# Two Helices on a PIN Domain: A Case Study in Interface Design

## The Starting Interface

The target is a PIN domain from Pseudomonadota, a member of a fold family best known for nucleases that cut RNA.

Target sequence: MKVAIDTNILVRLFVIDDEKQHRQSLEILDQAENIIIPTTVFCETIWVLRRLYQQSNHDIYYKLSYFLTHPKLIYAQAEVEAGFAFMQEGGDFADGVNEYAGSQLGAESFATFDQKAIKLFKKLGKNIYSHS

The binder is a small protein of two main helices, and each candidate is compared with the best design so far, the current lead.

Starting binder sequence: MTKEEIEKEIKILKEQMNKTLLIILKFFIEGIKSEEDRKEYEKALKIQIKQQKELKELRKMLQ

Backbone model:
């Protein structure tokens, strides 16, 4: 069976504070033919690991990129890579995803109120909408 | 223990927890193909559960 997973299933793979839920998540992943991970699930999972479980960007990237080597996993690779690239510069994963996804839909610039994100995107050569 | 000593312990523990988790993830990616693999996976899982409890206790000491 091809199974799409939610944030809670994915978080339990990386945080083992409930043995039963961790084993249940692994069982789902083991039994599935393919596992589909929506980009929104990556965004929420990374936010949870950072904010609720106090994991660093470096550690999250390292563990997730290793996990993603499994060939049964299906996800929007370009969007996730854009999120990781921005995260590695010290930005938020979701901002990297949103800038990329917007550009793929035809956006010529990215608008945000987040001054840290603006600085990082300009450093990366991205076109930021000039309104501040 | 001082606040500085507790913070140092937390850092060491988190590094150990990452290594243990990578062992667990290895078995997801490669599969459990022998009784030796199953024993290693179960050992890593028990270690990670204990480490998670230890981390929670160390963080309480900082509050």
């Amino acid at each position: 069976m091809k199974v799409a997973i939610d944030t809670n299933i994915l978080v339990r793979l990386f945080v083992i504070d409930d043995e039963k839920q961790h084993r249940q998540s692994l069982e789902i992943l083991d039994q599935a033919e393919n596992i589909i991970i929506p980009t929104t699930v990556f965004c929420e999972t990374i936010w949870v690991l950072r904010r609720l479980y106090q994991q660093s960007n470096h550690d999250i990237y390292y563990k997730l990129s290793y996990f993603l080597t499994h060939p049964k996993l299906i996800y929007a690779q370009a969007e996730v890579e854009a999120g990781f690239a921005f995260m590695q510069e010290g930005g938020d994963f979701a901002d990297g995803v949103n800038e990329y996804a917007g550009s793929q839909l035809g956006a010529e610039s990215f608008a945000t109120f987040d001054q840290k994100a603006i600085k990082l995107f300009k450093k990366l050569g991205k076109n930021i909408y000039s309104h501040s | 223990m001082t606040k500085e000593e507790i913070e140092k312990e937390i850092k060491i523990l988190k590094e150990q927890m990452n290594k243990t988790l990578l062992i667990i993830l290895k078995f997801f990616i490669e599969g459990i193909k022998s009784e030796e693999d199953r024993k290693e996976y179960e050992k890593a899982l028990k270690i990670q559960i204990k480490q998670q409890k230890e981390l929670k206790e160390l963080r309480k000491m900082l509050q």

Every structure and every binding effect described here is computed, not measured at the bench.

In the starting model, helix 1 of the binder lies along the target's Phe14, Tyr62, Lys63 and Tyr66, touching them through Leu21, Leu22 and Leu25. Near its end, Phe28 reaches the target's Leu26, Leu29, Phe67 and His70. Helix 2 covers the target's Ile16 and Glu19 with Leu45, Gln48 and Ile49, while Glu42 forms a salt bridge with the target's Arg23.

## Both Helices Against Ile16, Arg23 and Tyr66

The first candidate carries I29E and Q48Y. In the lead, Ile29 packs against the target's Tyr66 and His70, and Gln48 against its Ile16. The binder bearing both mutations is predicted to engage the target far less tightly than the current lead does, so the lead stands. The model finds no reliable placement for it. Glutamate's charge is probably a poor substitute for an apolar side chain beside Tyr66, though the share of Q48Y is unknown.

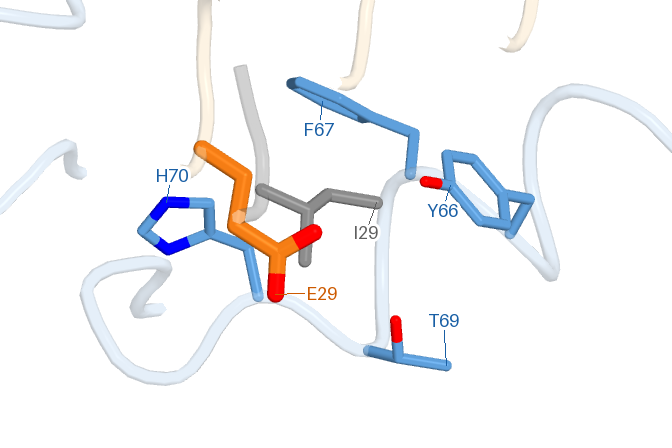
Close-up of I29E with the target's Tyr66, Phe67, Thr69 and His70; the old side chain is gray, the new one orange and the target's residues blue. These views use one predicted model apiece and draw its polar contacts as dashes; some don't hold up in repeat predictions, and the text doesn't count them.

The next candidate pairs I24L with E42R. Ile24 sits only at the margin of the target's Ile16 and His22; Glu42 holds the salt bridge with Arg23. Taken together, the two mutations may well make a far weaker binder than the current lead, by prediction, and neither is kept. The binder's position is again uncertain. E42R likely matters here, since it sets a positive charge where the target already presents one.

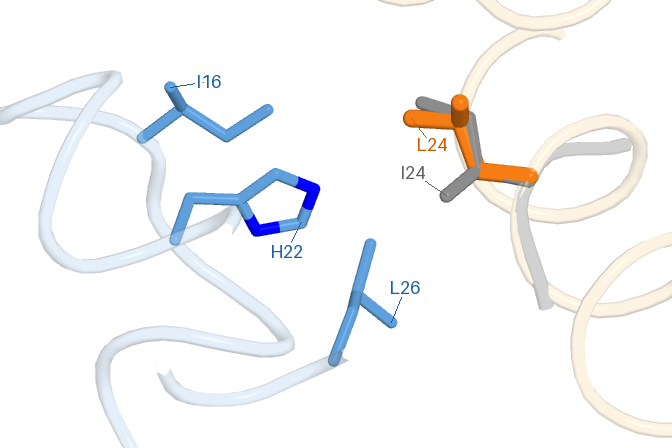
Close-up of I24L with the target's Ile16, His22 and Leu26.

T20I and Q48K come next. Thr20 has no lasting contact with the target, while Gln48 packs against Ile16. With these mutations introduced, the predicted affinity of the binder for the target falls sharply, and the lead is unchanged. No dependable interface emerges, so there are no new contacts to read, and the old ones do not explain so large a drop.

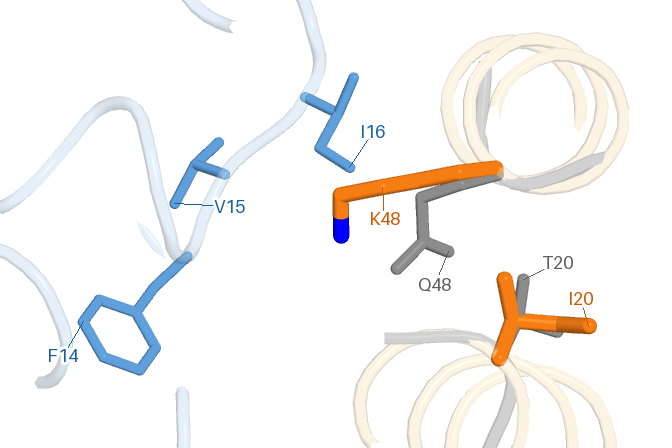
Close-up of Q48K and T20I, the variant laid onto the earlier design's pose, with the target's Phe14, Val15 and Ile16.

## The Helix 1 Face Over Phe14, Lys63 and Tyr66

This candidate combines L21M, L22F, I29V and R59Y. Leu21 packs against the target's Phe14 and Lys63, Leu22 against Tyr62 and Tyr66, and Ile29 against Tyr66 and His70; Arg59 hydrogen-bonds to and packs against Gln54. The variant looks, in the prediction, like a better binder than the current lead, and all four mutations are carried forward. Met21 adds contact with Ile16 and Phe22 with Lys63. Val29 keeps only Tyr66, and Tyr59 keeps its packing on Gln54 but not the hydrogen bond. The broader aromatic surface of Phe22 may help, but the four effects cannot be separated.

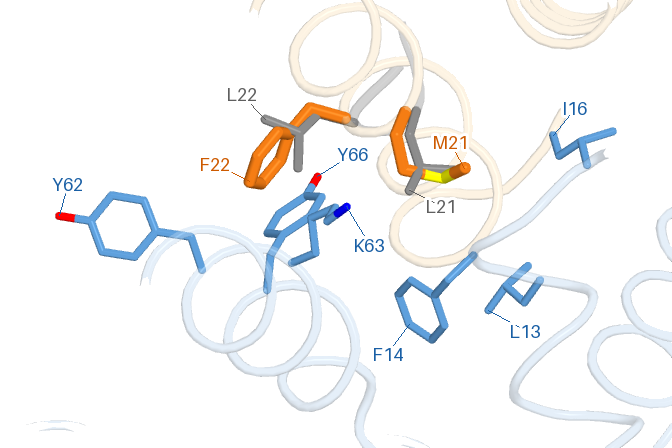
Close-up of L21M and L22F with the target's Leu13, Phe14, Ile16, Tyr62, Lys63 and Tyr66.

N18S and F22I are tried on this new lead. Asn18 hydrogen-bonds to the target's Asp59 and Lys63, and Phe22 packs against Tyr62, Lys63 and Tyr66. Carrying both mutations, the modelled complex appears less stable than the current lead, which remains in place. Ser18 keeps the hydrogen bond to Asp59 but loses the one to Lys63, and Ile22 no longer packs against Tyr66. Both replacements are smaller, which probably accounts for the lost reach.

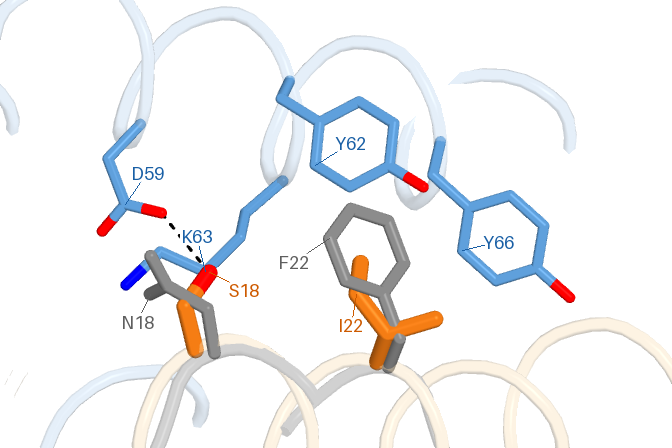
Close-up of F22I and N18S with the target's Asp59, Tyr62, Lys63 and Tyr66.

L25M is then paired with E30R. Leu25 packs against the target's Phe14, Lys63, Tyr66 and Phe67, whereas Glu30, in the loop, only grazes Tyr66. Predicted affinity following these mutations, with the current lead as reference, is roughly maintained, and neither is adopted. Met25 touches the same four residues, as expected of another apolar side chain of similar size, and Arg30 remains marginal.

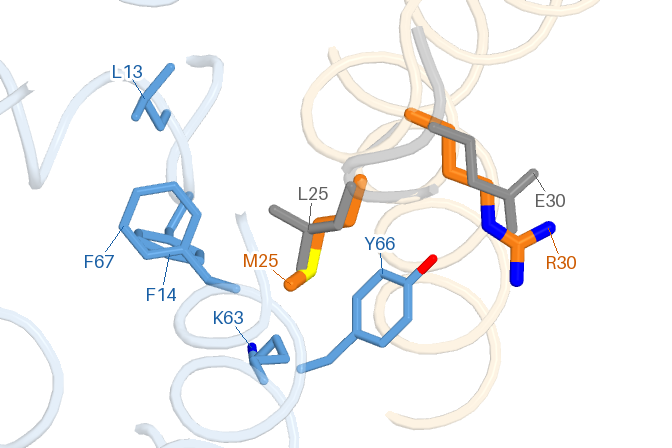
Close-up of L25M and E30R with the target's Leu13, Phe14, Lys63, Tyr66 and Phe67.

The same leucine changes again in L25D, alongside K56R. Lys56 of the binder forms a salt bridge with the target's Asp17. The binder bearing this pair is predicted to engage the target far less tightly than the current lead does, and the lead is retained. The model no longer settles on a binding position. K56R conserves charge, so the likelier problem is Asp25, a charged group among largely apolar and aromatic neighbors.

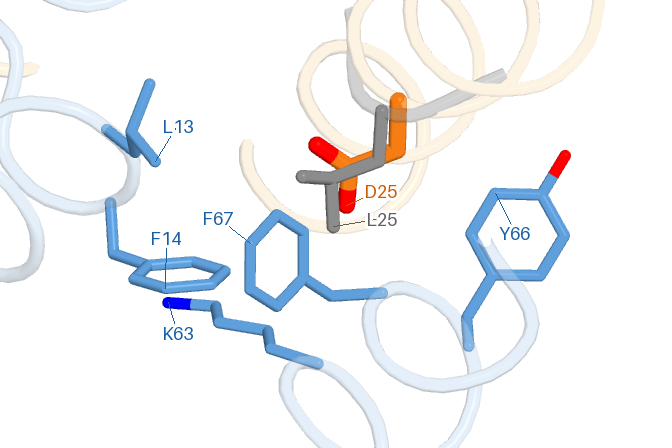
Close-up of L25D with the target's Leu13, Phe14, Lys63, Tyr66 and Phe67.

A broader candidate carries F22P, L25F, Y41A and L45Y. Phe22 and Leu25 have the contacts already described; Tyr41 hydrogen-bonds to the target's His22 and packs against Leu26, and Leu45 packs against Ile16, Glu19, His22 and Arg23. Taken as a set, these mutations may well give a much weaker binder than the current lead, the prediction suggests, and none is kept. The interface cannot be modelled with confidence. Proline within a helix tends to disrupt it, a probable contributor among four changes.

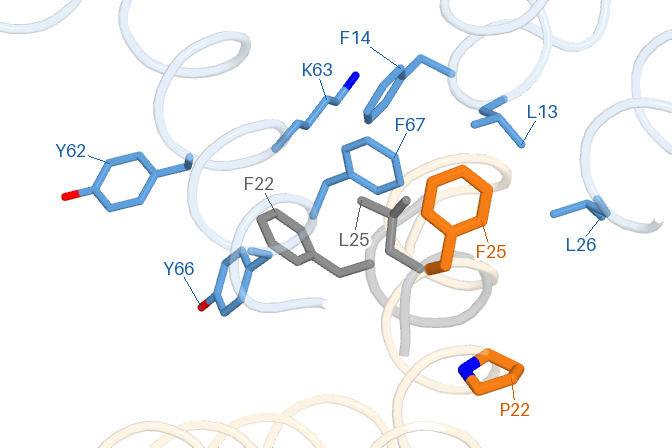
Close-up of L25F and F22P with the target's Leu13, Phe14, Leu26, Tyr62, Lys63, Tyr66 and Phe67.

## The Gln54 Contact and the Far End of Helix 1

K14H and K26G are introduced together. Lys14 hydrogen-bonds to the backbone of the target's Gln54, and Lys26 packs against Tyr66. With both in place, the predicted affinity of the binder for the target rises, and both enter the lead. His14 keeps the hydrogen bond and also packs against Gln54, while Gly26 has little contact with Tyr66. Nearby, Asn18 gives up its hydrogen bond to Asp59 and packs against Lys63. The flat histidine ring may favor the Gln54 contact, but K26G is not tested separately.

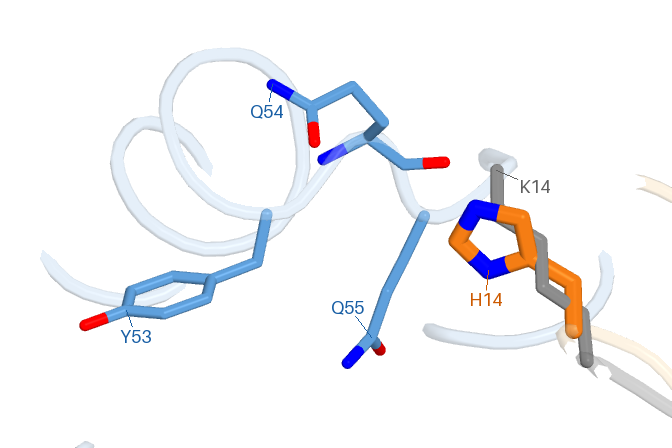
Close-up of K14H with the target's Tyr53, Gln54 and Gln55.

F28T and I32E follow. Phe28 packs against the target's Leu26, Leu29, Phe67 and His70; Ile32, in the loop, has no lasting contact. The variant looks, by prediction, like a better binder than the current lead, and both mutations are carried forward. Thr28 keeps Leu26 and Phe67 only, and Glu32 still touches nothing steadily. Asn18 regains its hydrogen bond to Asp59, and Phe27 now packs against Leu26. The contacts do not clearly explain the gain, as the smaller Thr28 touches less than Phe28 did.

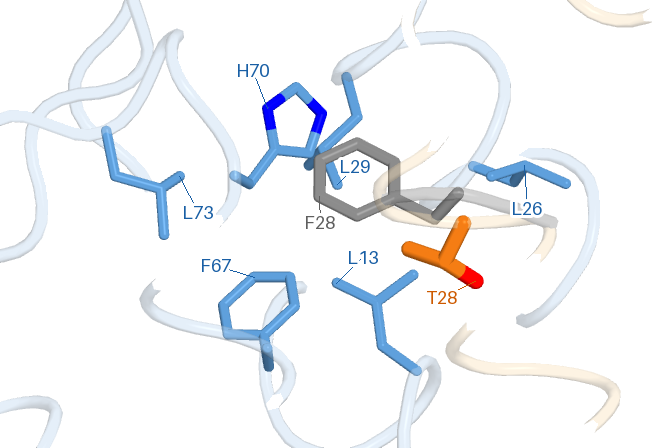
Close-up of F28T with the target's Leu13, Leu26, Leu29, Phe67, His70 and Leu73.

## The Apolar Patch Around Leu26 and Phe67

L25F returns, now with I49W. In this lead Leu25 packs against the target's Phe14, Lys63 and Tyr66, and Ile49 against Ile16 and Glu19. Carrying the pair, the modelled complex appears far less stable than the current lead, which stays as it was. Phe25 turns toward Leu13, Leu26, Leu29 and Phe67, keeping Phe14 but leaving Lys63 and Tyr66; Trp49 adds Asp17. More contact does not help here, perhaps because the larger side chains fit poorly.

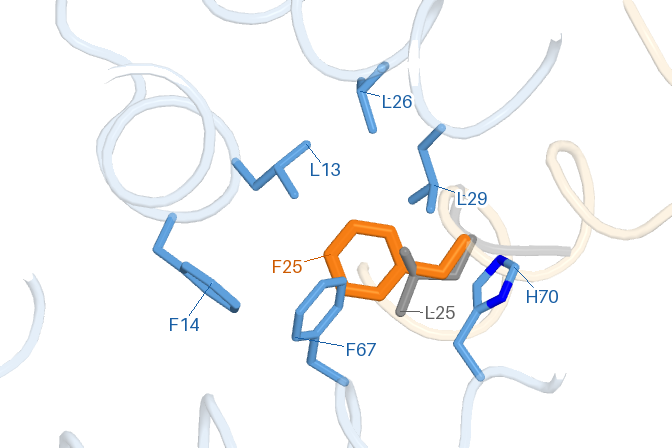
Close-up of L25F, the old binder laid onto the new pose, with the target's Leu13, Phe14, Leu26, Leu29, Phe67 and His70.

The following candidate has F22E, I24H, L45H and I49N. Phe22 packs against the target's Tyr62, Lys63 and Tyr66, Ile24 is marginal, Leu45 packs against Ile16 and His22, and Ile49 against Ile16 and Glu19. Predicted affinity following these mutations, with the current lead as reference, decreases greatly, and all are dropped. The model offers no convincing arrangement. Exchanging apolar side chains for polar ones on both helices probably weakens the core, though no single change can be blamed.

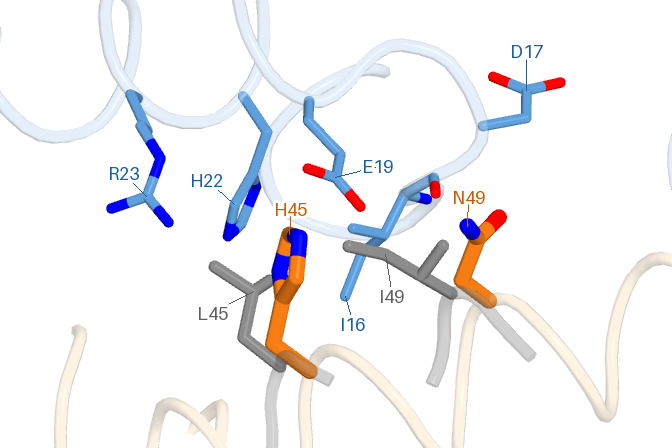
Close-up of L45H and I49N with the target's Ile16, Asp17, Glu19, His22 and Arg23.

L25F is next combined with V29A. Val29 now packs against the target's Phe67 and His70. The binder bearing both mutations is predicted to engage the target far less tightly than the current lead does, and the lead is kept. The binder shifts: Phe25 gains Leu26, Leu29 and Phe67 but loses Lys63, Ala29 exchanges Phe67 for Pro71, and Asn18 loses its contacts with Asp59 and its hydrogen bond to Lys63. The bulk of Phe25 may be what the original position cannot accommodate.

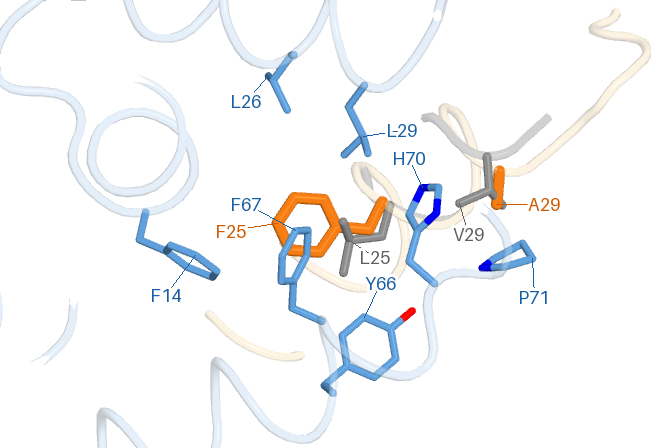
Close-up of L25F and V29A, the old binder laid onto the new pose, with the target's Phe14, Leu26, Leu29, Tyr66, Phe67, His70 and Pro71.

## Helix 2 Over Ile16 and Glu19

G26K restores an earlier lysine, and I49L accompanies it. Gly26 barely meets the target's Tyr66; Ile49 packs against Ile16 and Glu19. Taken together, these mutations may well leave binding about as tight as in the current lead, according to the prediction, and they are not adopted. Lys26 remains marginal and Leu49 keeps both contacts, consistent with its being an apolar side chain of the same size.

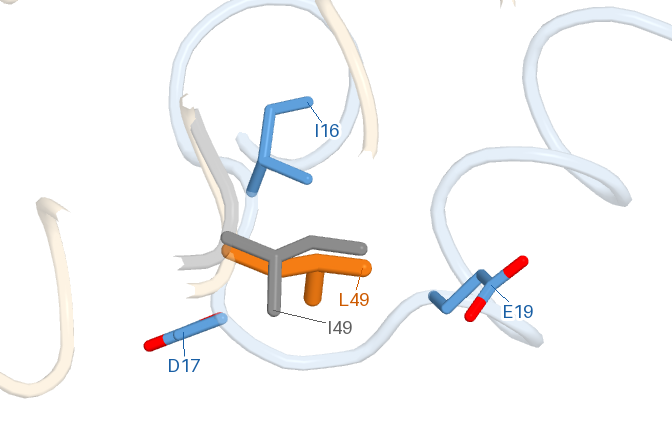
Close-up of I49L with the target's Ile16, Asp17 and Glu19.

## The Asp59–Lys63 Pair and Its Neighbors

N18D is joined by L25M. Asn18 hydrogen-bonds to the target's Asp59 and Lys63, and Leu25 packs against Phe14, Lys63 and Tyr66. With the pair introduced, the predicted affinity of the binder for the target falls steeply, and the lead is unaltered. Asp18 gains a salt bridge with Lys63 but lies close to Asp59, while Met25 trades Lys63 for Phe67. Repulsion between the two aspartates is a likely cost.

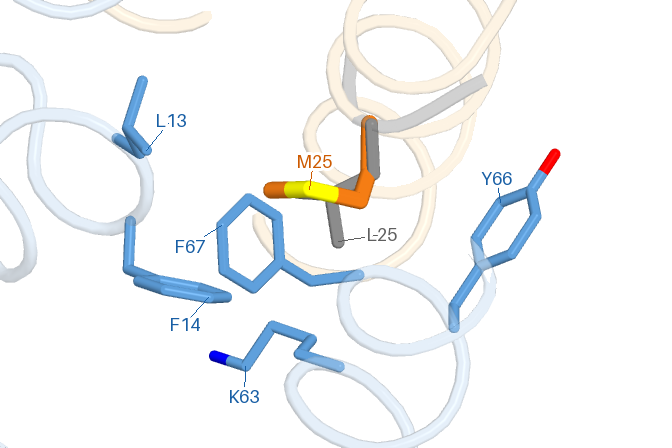
Close-up of L25M with the target's Leu13, Phe14, Lys63, Tyr66 and Phe67.

Another candidate joins L25F to F27Y. Phe27 packs against the target's Leu26. The variant looks, in the prediction, like a far worse binder than the current lead, and neither mutation is retained. The binder moves again: Phe25 now meets Leu26, Leu29, Phe67 and His70 as well as Tyr66, Tyr27 leaves Leu26 for the fringe of Asp30, and Asn18 loses its hydrogen bonds to Asp59 and Lys63. The size of Phe25 may again contribute, with F27Y as a second possible cause.

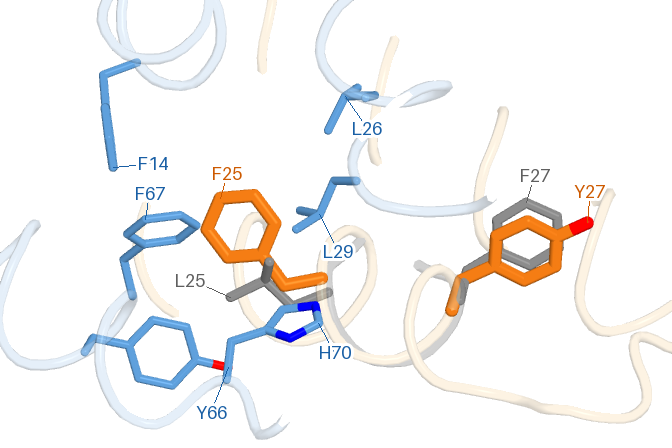
Close-up of L25F and F27Y, the old binder laid onto the new pose, with the target's Phe14, Leu26, Leu29, Tyr66, Phe67 and His70.

F22W, L25Q, F27W and I49Q are then combined, altering four side chains that pack against the target: Phe22 and Leu25 near Tyr66, Phe27 on Leu26, and Ile49 on Ile16 and Glu19. Carrying all four, the modelled complex appears far less stable than the current lead, which is kept. No trustworthy pose results. The polar glutamines probably suit these apolar positions poorly, but the tryptophans may also contribute.

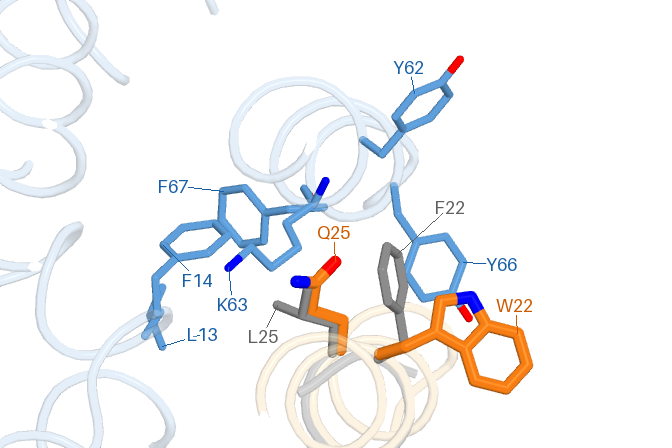
Close-up of L25Q and F22W, the variant laid onto the earlier design's pose, with the target's Leu13, Phe14, Tyr62, Lys63, Tyr66 and Phe67.

N18Q, E42D, Q52H and Y59I form the next set. Asn18 bonds to the target's Asp59 and Lys63, Glu42 to Arg23, while Gln52 packs against Asp17 and Tyr59 against Gln54. Predicted affinity following these mutations, with the current lead as reference, decreases, and none is kept. Gln18 still hydrogen-bonds to Lys63 but reaches the backbone of Asp59, Asp42 keeps its salt bridge, His52 adds Val15, Ile16 and Tyr53, and Ile59 stays on Gln54. These largely preserved contacts do not explain the loss.

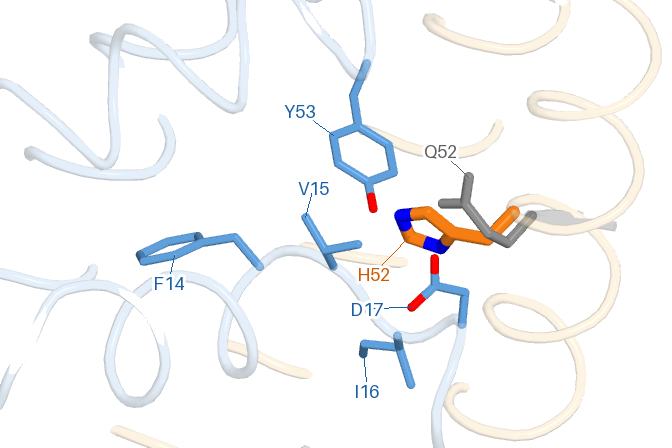
Close-up of Q52H with the target's Phe14, Val15, Ile16, Asp17 and Tyr53.

## Leu25 and Thr28 Together

L25M appears once more, with T28I. Leu25 packs against the target's Phe14, Lys63 and Tyr66, and Thr28 against Leu26 and Phe67. The binder bearing this pair is predicted to engage the target less tightly than the current lead does, and the lead stands. Met25 exchanges Lys63 for Phe67; Ile28 keeps both neighbors and adds a hydrogen bond from its backbone to His70. The contacts alone do not account for the decline.

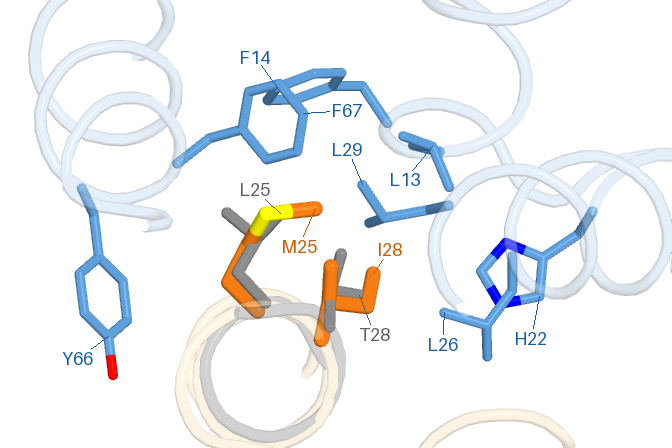
Close-up of L25M and T28I with the target's Leu13, Phe14, His22, Leu26, Leu29, Tyr66 and Phe67.

## The Complete Interface

The best design overall is the lead established with F28T and I32E, which also carries K14H, L21M, L22F, K26G, I29V and R59Y. It is predicted to bind far better than the starting design.

Final binder sequence: MTKEEIEKEIKILHEQMNKTMFIILGFTVEGEKSEEDRKEYEKALKIQIKQQKELKELYKMLQ

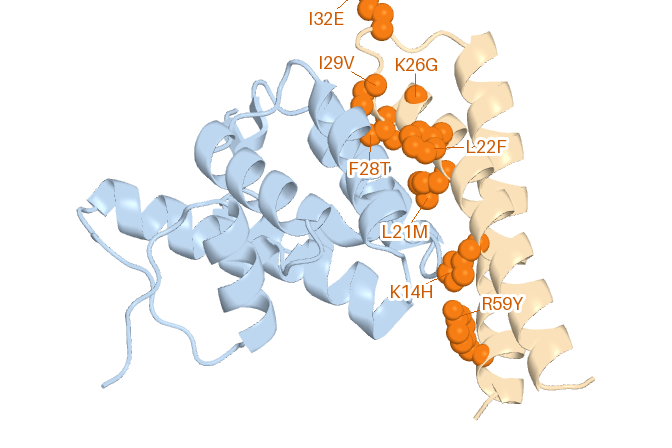
The whole final complex, target pale blue and binder pale orange, with the side chains that differ from the start as orange spheres.

## What This Target Wants From a Binder

The predictions favor an apolar helix 1 face against the target's Phe14, Tyr62, Lys63 and Tyr66. Phe22 belongs to the best design, and every replacement tried there accompanies a loss, always alongside other mutations. Position 25 favors leucine: methionine holds level in one pairing but not in others, while phenylalanine, aspartate and glutamine all appear in much weaker candidates.

Asn18 suits the Asp59–Lys63 pair, since it can hydrogen-bond to both; serine, aspartate and glutamine each accompany a decline. Toward the helix end, Thr28 and Val29 serve in the best design, so greater bulk is not a reliable route to improvement.

On helix 2, position 49 favors a compact aliphatic residue over Ile16 and Glu19, with leucine apparently as acceptable as isoleucine. Position 42 wants a negative charge facing Arg23, and Lys56 complements Asp17. His14 and Tyr59 both pack against Gln54 in the best design, though their separate contributions are unresolved.

What to avoid, on these predictions, is charge within the apolar face, a positive charge facing Arg23, a negative one beside Asp59, and the assumption that more contacts mean tighter binding. Most mutations were tested in company, so these remain preferences to test, not rules.